# An antibody Fv against an actinomycete PAS sensor domain

This site on a PAS sensor domain-containing protein from Actinomycetes mixes charged groups, histidines and hydrophobic side chains across helix, strand and loop. A binder has to cover the nonpolar patches while finding partners for the polar groups it takes out of water. All structures and binding outcomes here were computational predictions, and none was measured.

Target sequence: MNRTIAEAALDSAEDAIITVDTTGHITSWNPAAQTVFGHSADEAIGQTLALIIPAEHRARHMAGFHHAMDSGNLTHEGRPARVIGTKADGAHIDLEMTLGVIDGENDAPSGVVAVLRRGATEPISFVP

Starting Fv: VH: EVQLVESGGGLVQPGGSLRLSCAASGFTLKYQFMHWVRQAPGKGLEWVASIQPSESATSYADSVKGRFTISADTSKNTAYLQMNSLRAEDTAVYYCARDRGGYDFYLDADGIAYWGQGTLVTVSS VL: DIQMTQSPSSLSASVGDRVTITCRASQSVFSALAWYQQKPGKAPKLLIYSASSLESGVPSRFSGSRSGTDFTLTISSLQPEDFATYYCQQYLRYPYTFGQGTKVEIK

Predicted starting complex, target first:
Amino acid sequence: MNRTIAEAALDSAEDAIITVDTTGHITSWNPAAQTVFGHSADEAIGQTLALIIPAEHRARHMAGFHHAMDSGNLTHEGRPARVIGTKADGAHIDLEMTLGVIDGENDAPSGVVAVLRRGATEPISFVP
Amino acid sequence: EVQLVESGGGLVQPGGSLRLSCAASGFTLKYQFMHWVRQAPGKGLEWVASIQPSESATSYADSVKGRFTISADTSKNTAYLQMNSLRAEDTAVYYCARDRGGYDFYLDADGIAYWGQGTLVTVSS
Amino acid sequence: DIQMTQSPSSLSASVGDRVTITCRASQSVFSALAWYQQKPGKAPKLLIYSASSLESGVPSRFSGSRSGTDFTLTISSLQPEDFATYYCQQYLRYPYTFGQGTKVEIK
């Protein structure tokens, strides 16, 4: 059985790795994403990002997502960001997230990849 | 340069109405979260209302719910606060404000980074 | 509603002092907390977002930290331009709420 390098990396990562299409629907969900959020891949794939976003923050998140898809750019692509997620049991969780744009046709994006890890319990020094 | 310029403040009697405007420049208002925050003379800051125009999302403080309406006209890059049934306790400097933005997801786009200089509303008989 | 309780309400300190301002949330706000500086007659200025992230252009003497529902703004070496009132604010859920403010006076 031949696993690709990408499949092995996704399966072995301790960070949650999630991809979404331009409409905000989840297209991939690695094993660590299940550990972090409590949803299986079968539950998560095909759902919107609302699955893991606190209700109070969905409008802000979707506005930022739509802006990124319209412009083809993420303001802080590759830079860590602090976010709050919602787990399957309804609990909120502090996360650190790194984003990348997935290229599509004609220099338009086809989606976004998010890499997420649990945030520190205590604040740490920042890198400018 | 991001700029927010409030207008429409003034003296009004209790029960009266005013409309505040917030002219925005240096960014496209459509994708940003906009706020009104007020400060009564000698007092602290109080959040009043928020709007996200592209998602048509609005929220209000309980103290103004039913009396105030936040809105935006994206073609004019302007946000508004319609204030009806004004009371003496609504007397404050009203700030128009915008979230940090510039990142695609909410925690790092949060915090109110851009503020106008404020417009004074005085509700007095 | 989530109440934000700030302490102290005011303080006086000398240039060079370490100053600590505390903000307590009535329930968990996770890292959804900001700190603002406001000088007389001016709009507030964002210092810290996400509990501990320093806003661009803010001097490194400012820092934020969290322990459970307790949040701390620290000025490691107070400067004359730090005379101001400081506010914390939670943005986890509506209504967004501010602390009562802490006035810092330079001796």

Binder residues carry H: for the heavy chain or L: for the light chain, numbered sequentially along each chain and not by an antibody scheme. Unprefixed residues, such as histidine H57, belong to the target. Each step was made on the best design so far and compared with it.

## The light chain at E56 and the H92 strand

For L:R93S in CDR-L3, step 1, the predicted outcome against the starting design was a gain. Arginine had rested against E56 without forming a salt bridge, and serine kept that contact, while L:S50 lost touch with R82. The contacts did not explain the gain, though a long, charged side chain may have offered little here. The serine was carried forward.

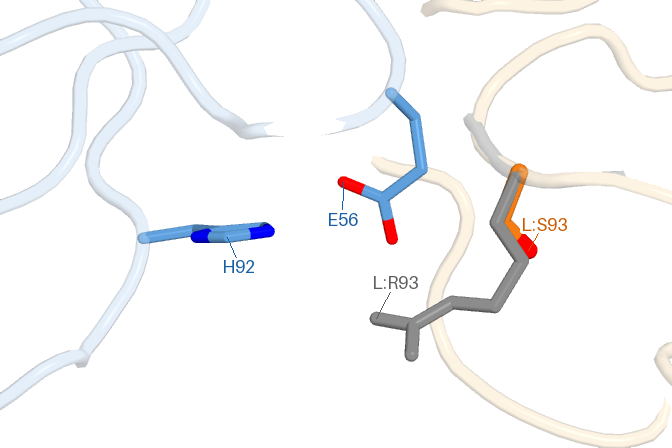
L:R93S near E56 and H92, with the old side chain gray, the new one orange and target residues blue. These views use one predicted model apiece and draw its polar contacts as dashes; the discussion ignores those that don't recur across predictions.

In step 2, L:F30M in CDR-L1 produced tighter predicted binding. Phenylalanine had lain against I84, H92 and D94, and methionine added I93, perhaps because a flexible nonpolar chain followed the strands better than a rigid ring. L:S50 regained R82 and L:L92 reached I84, although H:D110 lost its salt bridge to R60. The methionine was kept.

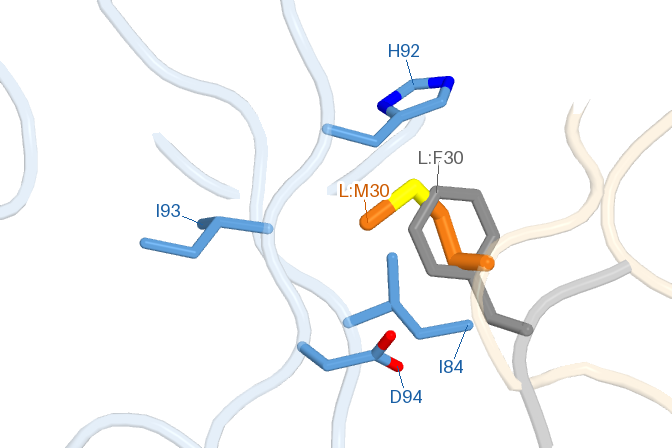
L:F30M with I84, H92, I93 and D94.

## CDR-H3, its neighbors and the R82 strand

The computed effect of H:D108E in CDR-H3, step 3, was neutral. Aspartate had touched V83, while the longer glutamate also reached R82 and hydrogen-bonded to the V83 backbone. Meanwhile H:D104 lost its contacts with H76, which may have offset the additions. The replacement was dropped.

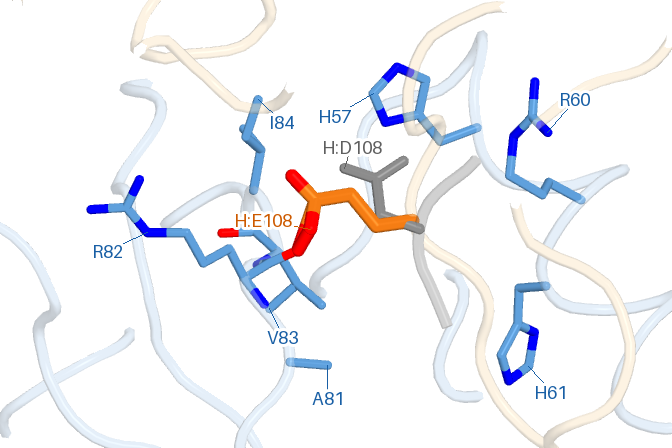
H:D108E with R82, V83 and nearby target residues.

Step 4 paired H:Y31F in CDR-H1 with H:D104S in CDR-H3, and the predicted outcome was a wash. Phenylalanine still met H67 but lacked the hydroxyl that had bonded to D70. Serine touched only T75, giving up the aspartate's contact with L74 and hydrogen bonds to T75 and H76. Those bonds seemed dispensable, plausibly because water could replace them. Neither change was kept.

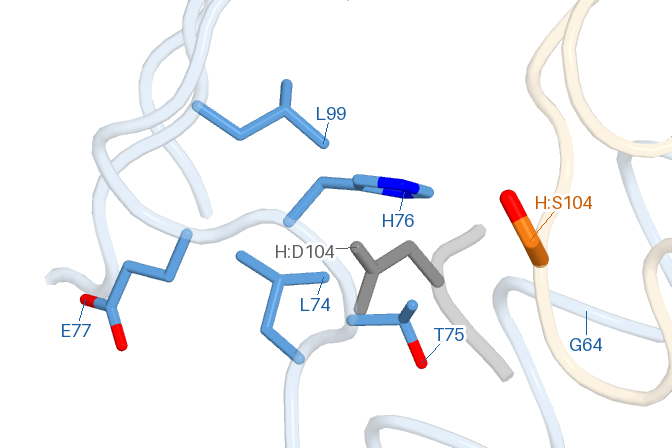
H:D104S beside L74, T75 and H76.

Together, H:Y106K in CDR-H3 and L:S50R in CDR-L2 produced weaker predicted binding in step 5. Tyrosine had covered H61, M97 and L99, whereas lysine only grazed the target. Arginine extended the serine's R82 contact to V83 and I84, bonded to the V83 backbone and formed a salt bridge with D94, but put positive charge near R82. Lost nonpolar packing or charge repulsion could have been responsible, and both replacements were discarded.

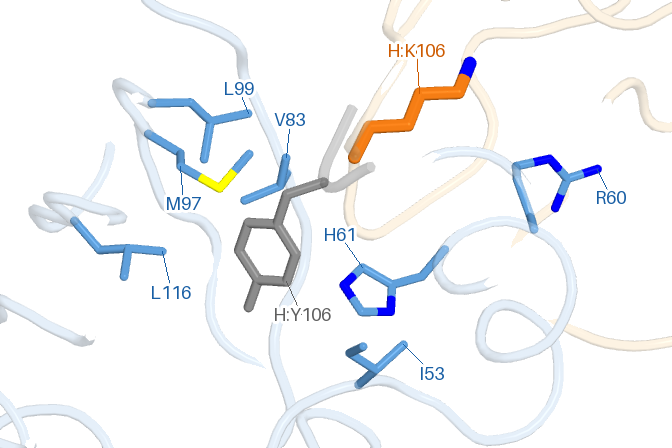
H:Y106K among R60, H61, M97 and L99.

In step 6, the effect of H:Y103D in CDR-H3 on modelled binding was neutral. The ring's contact with H67 gave way to a hydrogen bond from the binder's backbone, and H:D104 lost hold of H76. The ring appeared unnecessary, but the tyrosine stayed in the best design so far.

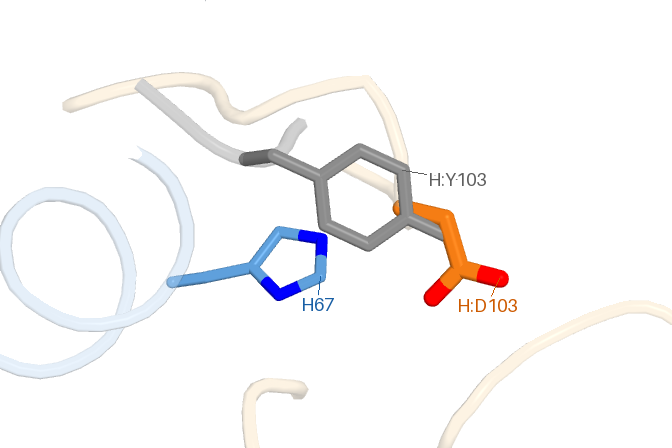
H:Y103D beside H67, with the old binder laid onto the new pose.

For L:S50D, step 7, the predicted outcome was a loss. Serine had sat against R82, but aspartate hardly reached it and formed no salt bridge despite the opposite charge. The carboxylate may have given up water without gaining a partner. Serine was retained.

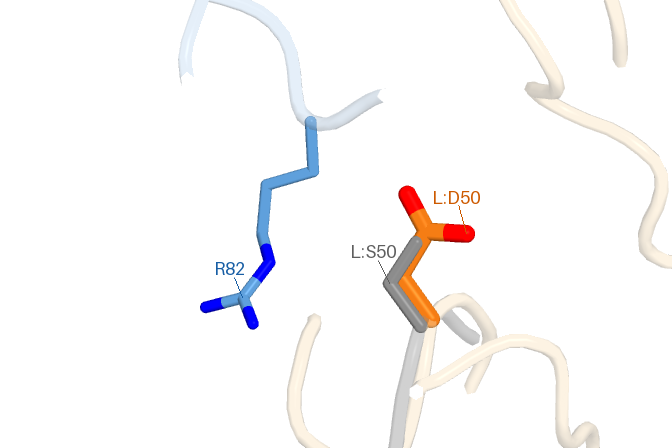
L:S50D beside R82.

Step 8 combined H:F33L in CDR-H1 with H:D108P, producing tighter predicted binding. Leucine lay against R60 as phenylalanine had. Proline met H61 where aspartate had met V83, and H:D104 lost part of its hold on H76. Proline may have stiffened the loop, or leucine may have fitted R60 better, but their contributions could not be separated. Both were carried forward.

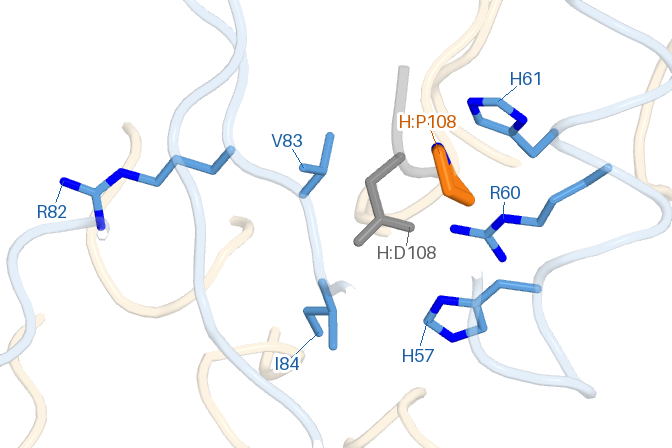
H:D108P with H61, V83 and surrounding target residues.

The computed effect of L:S50Q in step 9 was neutral. Glutamine kept the serine's contact with R82 and added backbone-mediated hydrogen bonds, to no evident benefit. Considered with the aspartate and arginine variants, this suggested that uncharged polar residues suited the position, although arginine was never tested alone. Serine again stayed.

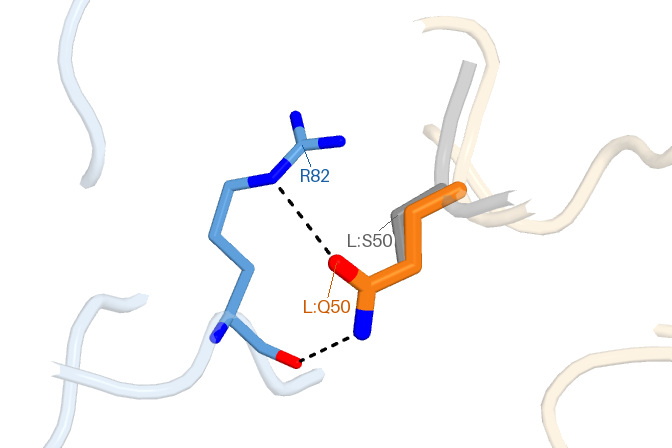
L:S50Q beside R82.

## Aromatic positions around the helix and the L99 patch

For H:F105G in CDR-H3 with L:A32R in CDR-L1, step 10, the predicted outcome was a large loss. Phenylalanine had nestled against L74, T75 and L99, and alanine had just brushed I84. The variant could not be placed on the target with confidence. Removing a hydrophobic anchor, loosening the loop with glycine or crowding I84 with arginine were all plausible causes. The pair was rejected.

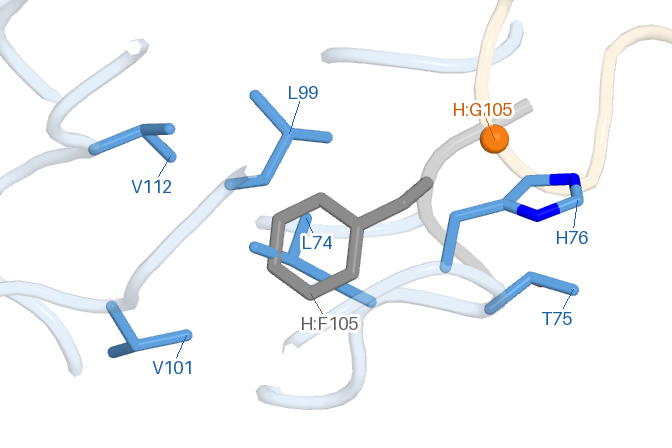
H:F105G near L74, T75 and L99.

In step 11, L:Y96D in CDR-L3 produced far weaker predicted binding. Tyrosine had only skimmed H57, while aspartate made a salt bridge with R60. Contacts shifted elsewhere, with H:F105 trading L74 for L49 and H:P108 leaving H61. These changes did not account for so large a loss. This position usually lies between the two variable domains, so the ring may have supported the binding loops. Tyrosine was retained.

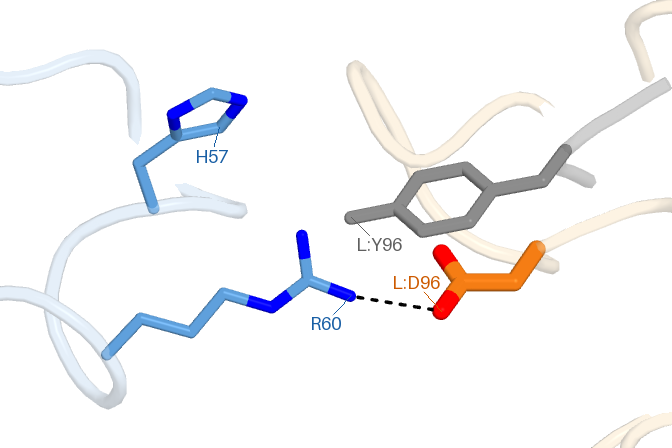
L:Y96D with H57 and R60.

The effect of H:Y106A on modelled binding, in step 12, was neutral. By then the tyrosine had no consistent target contact, and alanine touched L99. H:D104 gained packing against H76, while H:P108 left H61. The ring therefore seemed optional in this background, though alanine was not adopted.

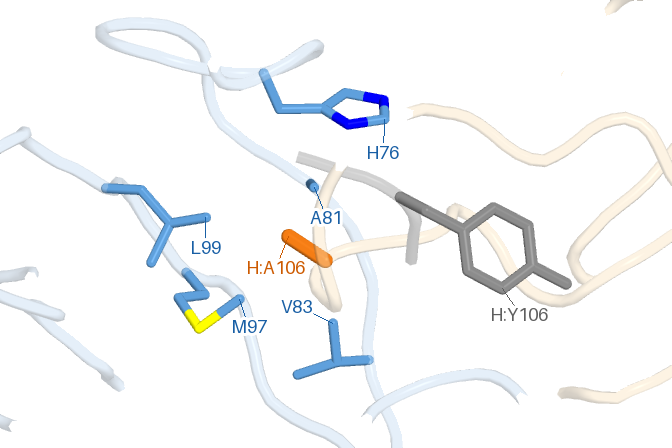
H:Y106A near M97 and L99, with the old binder laid onto the new pose.

Step 13 joined H:E55V in CDR-H2 to L:Y91N in CDR-L3, and the predicted outcome was a large loss. Valine met A59 as glutamate had. Asparagine scarcely reached H57 and lost the hydrogen bond made by the tyrosine's backbone, while H:P108 again left H61. The ring may have held that backbone in position, but valine could not be ruled out as a cause. Neither was kept.

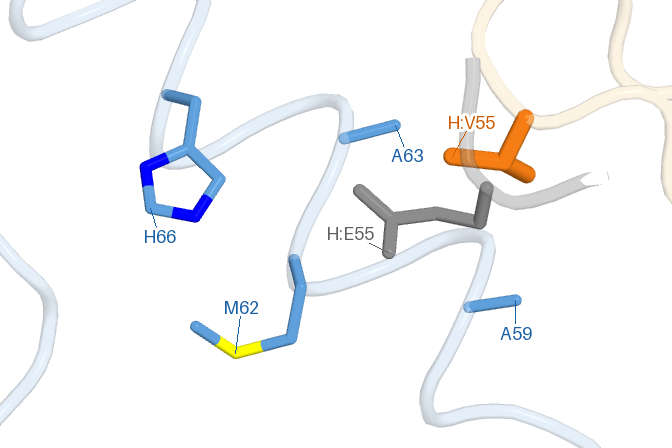
H:E55V beside A59, M62, A63 and H66.

## Contacts with H67, R60 and H92

In step 14, H:Y103D, now on a design carrying H:L33 and H:P108, produced tighter predicted binding. Aspartate lay against H67 as tyrosine had, and the backbone of H:Y31 gained a hydrogen bond to R60. The same replacement had been neutral in step 6, so its value appeared to depend on the surrounding loops. The aspartate was carried forward.

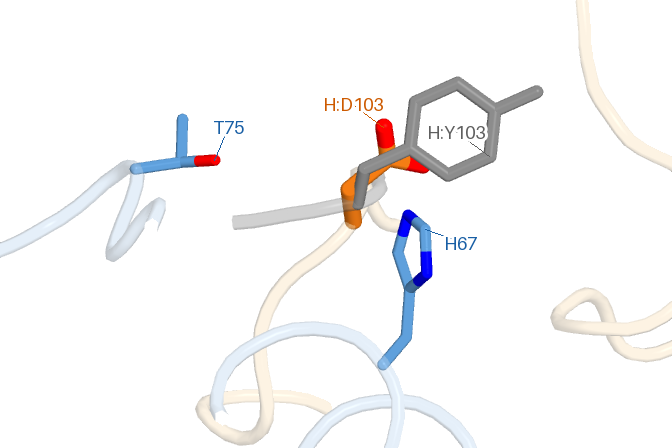
H:Y103D with H67 and T75.

The computed effect of H:L107Q in CDR-H3 with L:L92Q in CDR-L3, step 15, was strongly detrimental. H:L107 had made only glancing contacts around R60 and H61, as did its replacement. L:L92 had covered I84 and H92, but glutamine there merely brushed E56, H57 and H92. The pose shifted, and R60 lost hydrogen bonds from H:Q32 and H:G101 and packing from H:D99. One or both leucines probably helped seat the Fv, and both were retained.

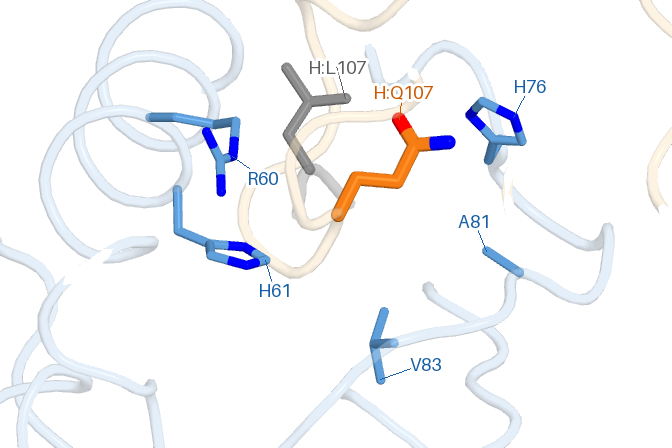
H:L107Q near R60, H61 and V83.

For L:M30K, step 16, the predicted outcome was a large loss. Methionine had spanned I84, H92, I93 and D94, whereas the lysine variant yielded no reliable pose. Lysine is similarly long and flexible, so its charge was the likely problem on this partly nonpolar patch, even with D94 nearby. Methionine stayed.

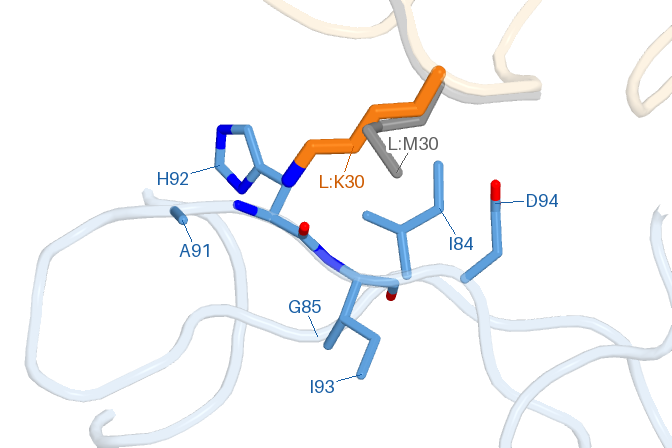
L:M30K near I84, H92, I93 and D94, with the variant laid onto the earlier design's pose.

## The resulting interface

The best design overall came from step 14 and carried H:F33L, H:Y103D, H:D108P, L:F30M and L:R93S. It was predicted to bind far better than the starting Fv, with a confidently modelled interface.

Final Fv: VH: EVQLVESGGGLVQPGGSLRLSCAASGFTLKYQLMHWVRQAPGKGLEWVASIQPSESATSYADSVKGRFTISADTSKNTAYLQMNSLRAEDTAVYYCARDRGGDDFYLPADGIAYWGQGTLVTVSS VL: DIQMTQSPSSLSASVGDRVTITCRASQSVMSALAWYQQKPGKAPKLLIYSASSLESGVPSRFSGSRSGTDFTLTISSLQPEDFATYYCQQYLSYPYTFGQGTKVEIK

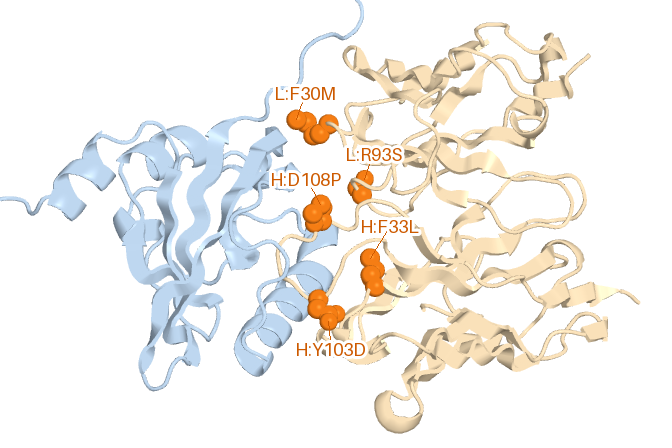
The whole final complex, with the target pale blue, the binder pale orange and side chains that differ from the start as orange spheres.

## What the target wants from a binder

The predictions favored a polar network around R60, flanked by nonpolar contacts. In the final model, R60 formed a salt bridge with H:D99, hydrogen-bonded to H:Q32 and the backbones of H:Y31, H:G101 and H:G102, and rested against H:L33. H:F105 set an aromatic ring against H61, F65, L74 and L99, while L:M30 and L:L92 covered I84 and H92. L:S31 and L:R66 gave D94 polar and charged partners. Several of these roles were inferred from contacts or paired replacements only.

Elsewhere, the predictions favored a small serine at L:93, an uncharged polar residue at L:50, and aspartate at H:103 once H:L33 and H:P108 were present. They argued against lysine at L:30 and aspartate at L:50 or L:96, even though each had an opposite charge nearby. Less directly, they favored keeping the rings of H:F105 and L:Y91 and the leucines at H:107 and L:92. An extra hydrogen bond or salt bridge did not by itself ensure tighter predicted binding.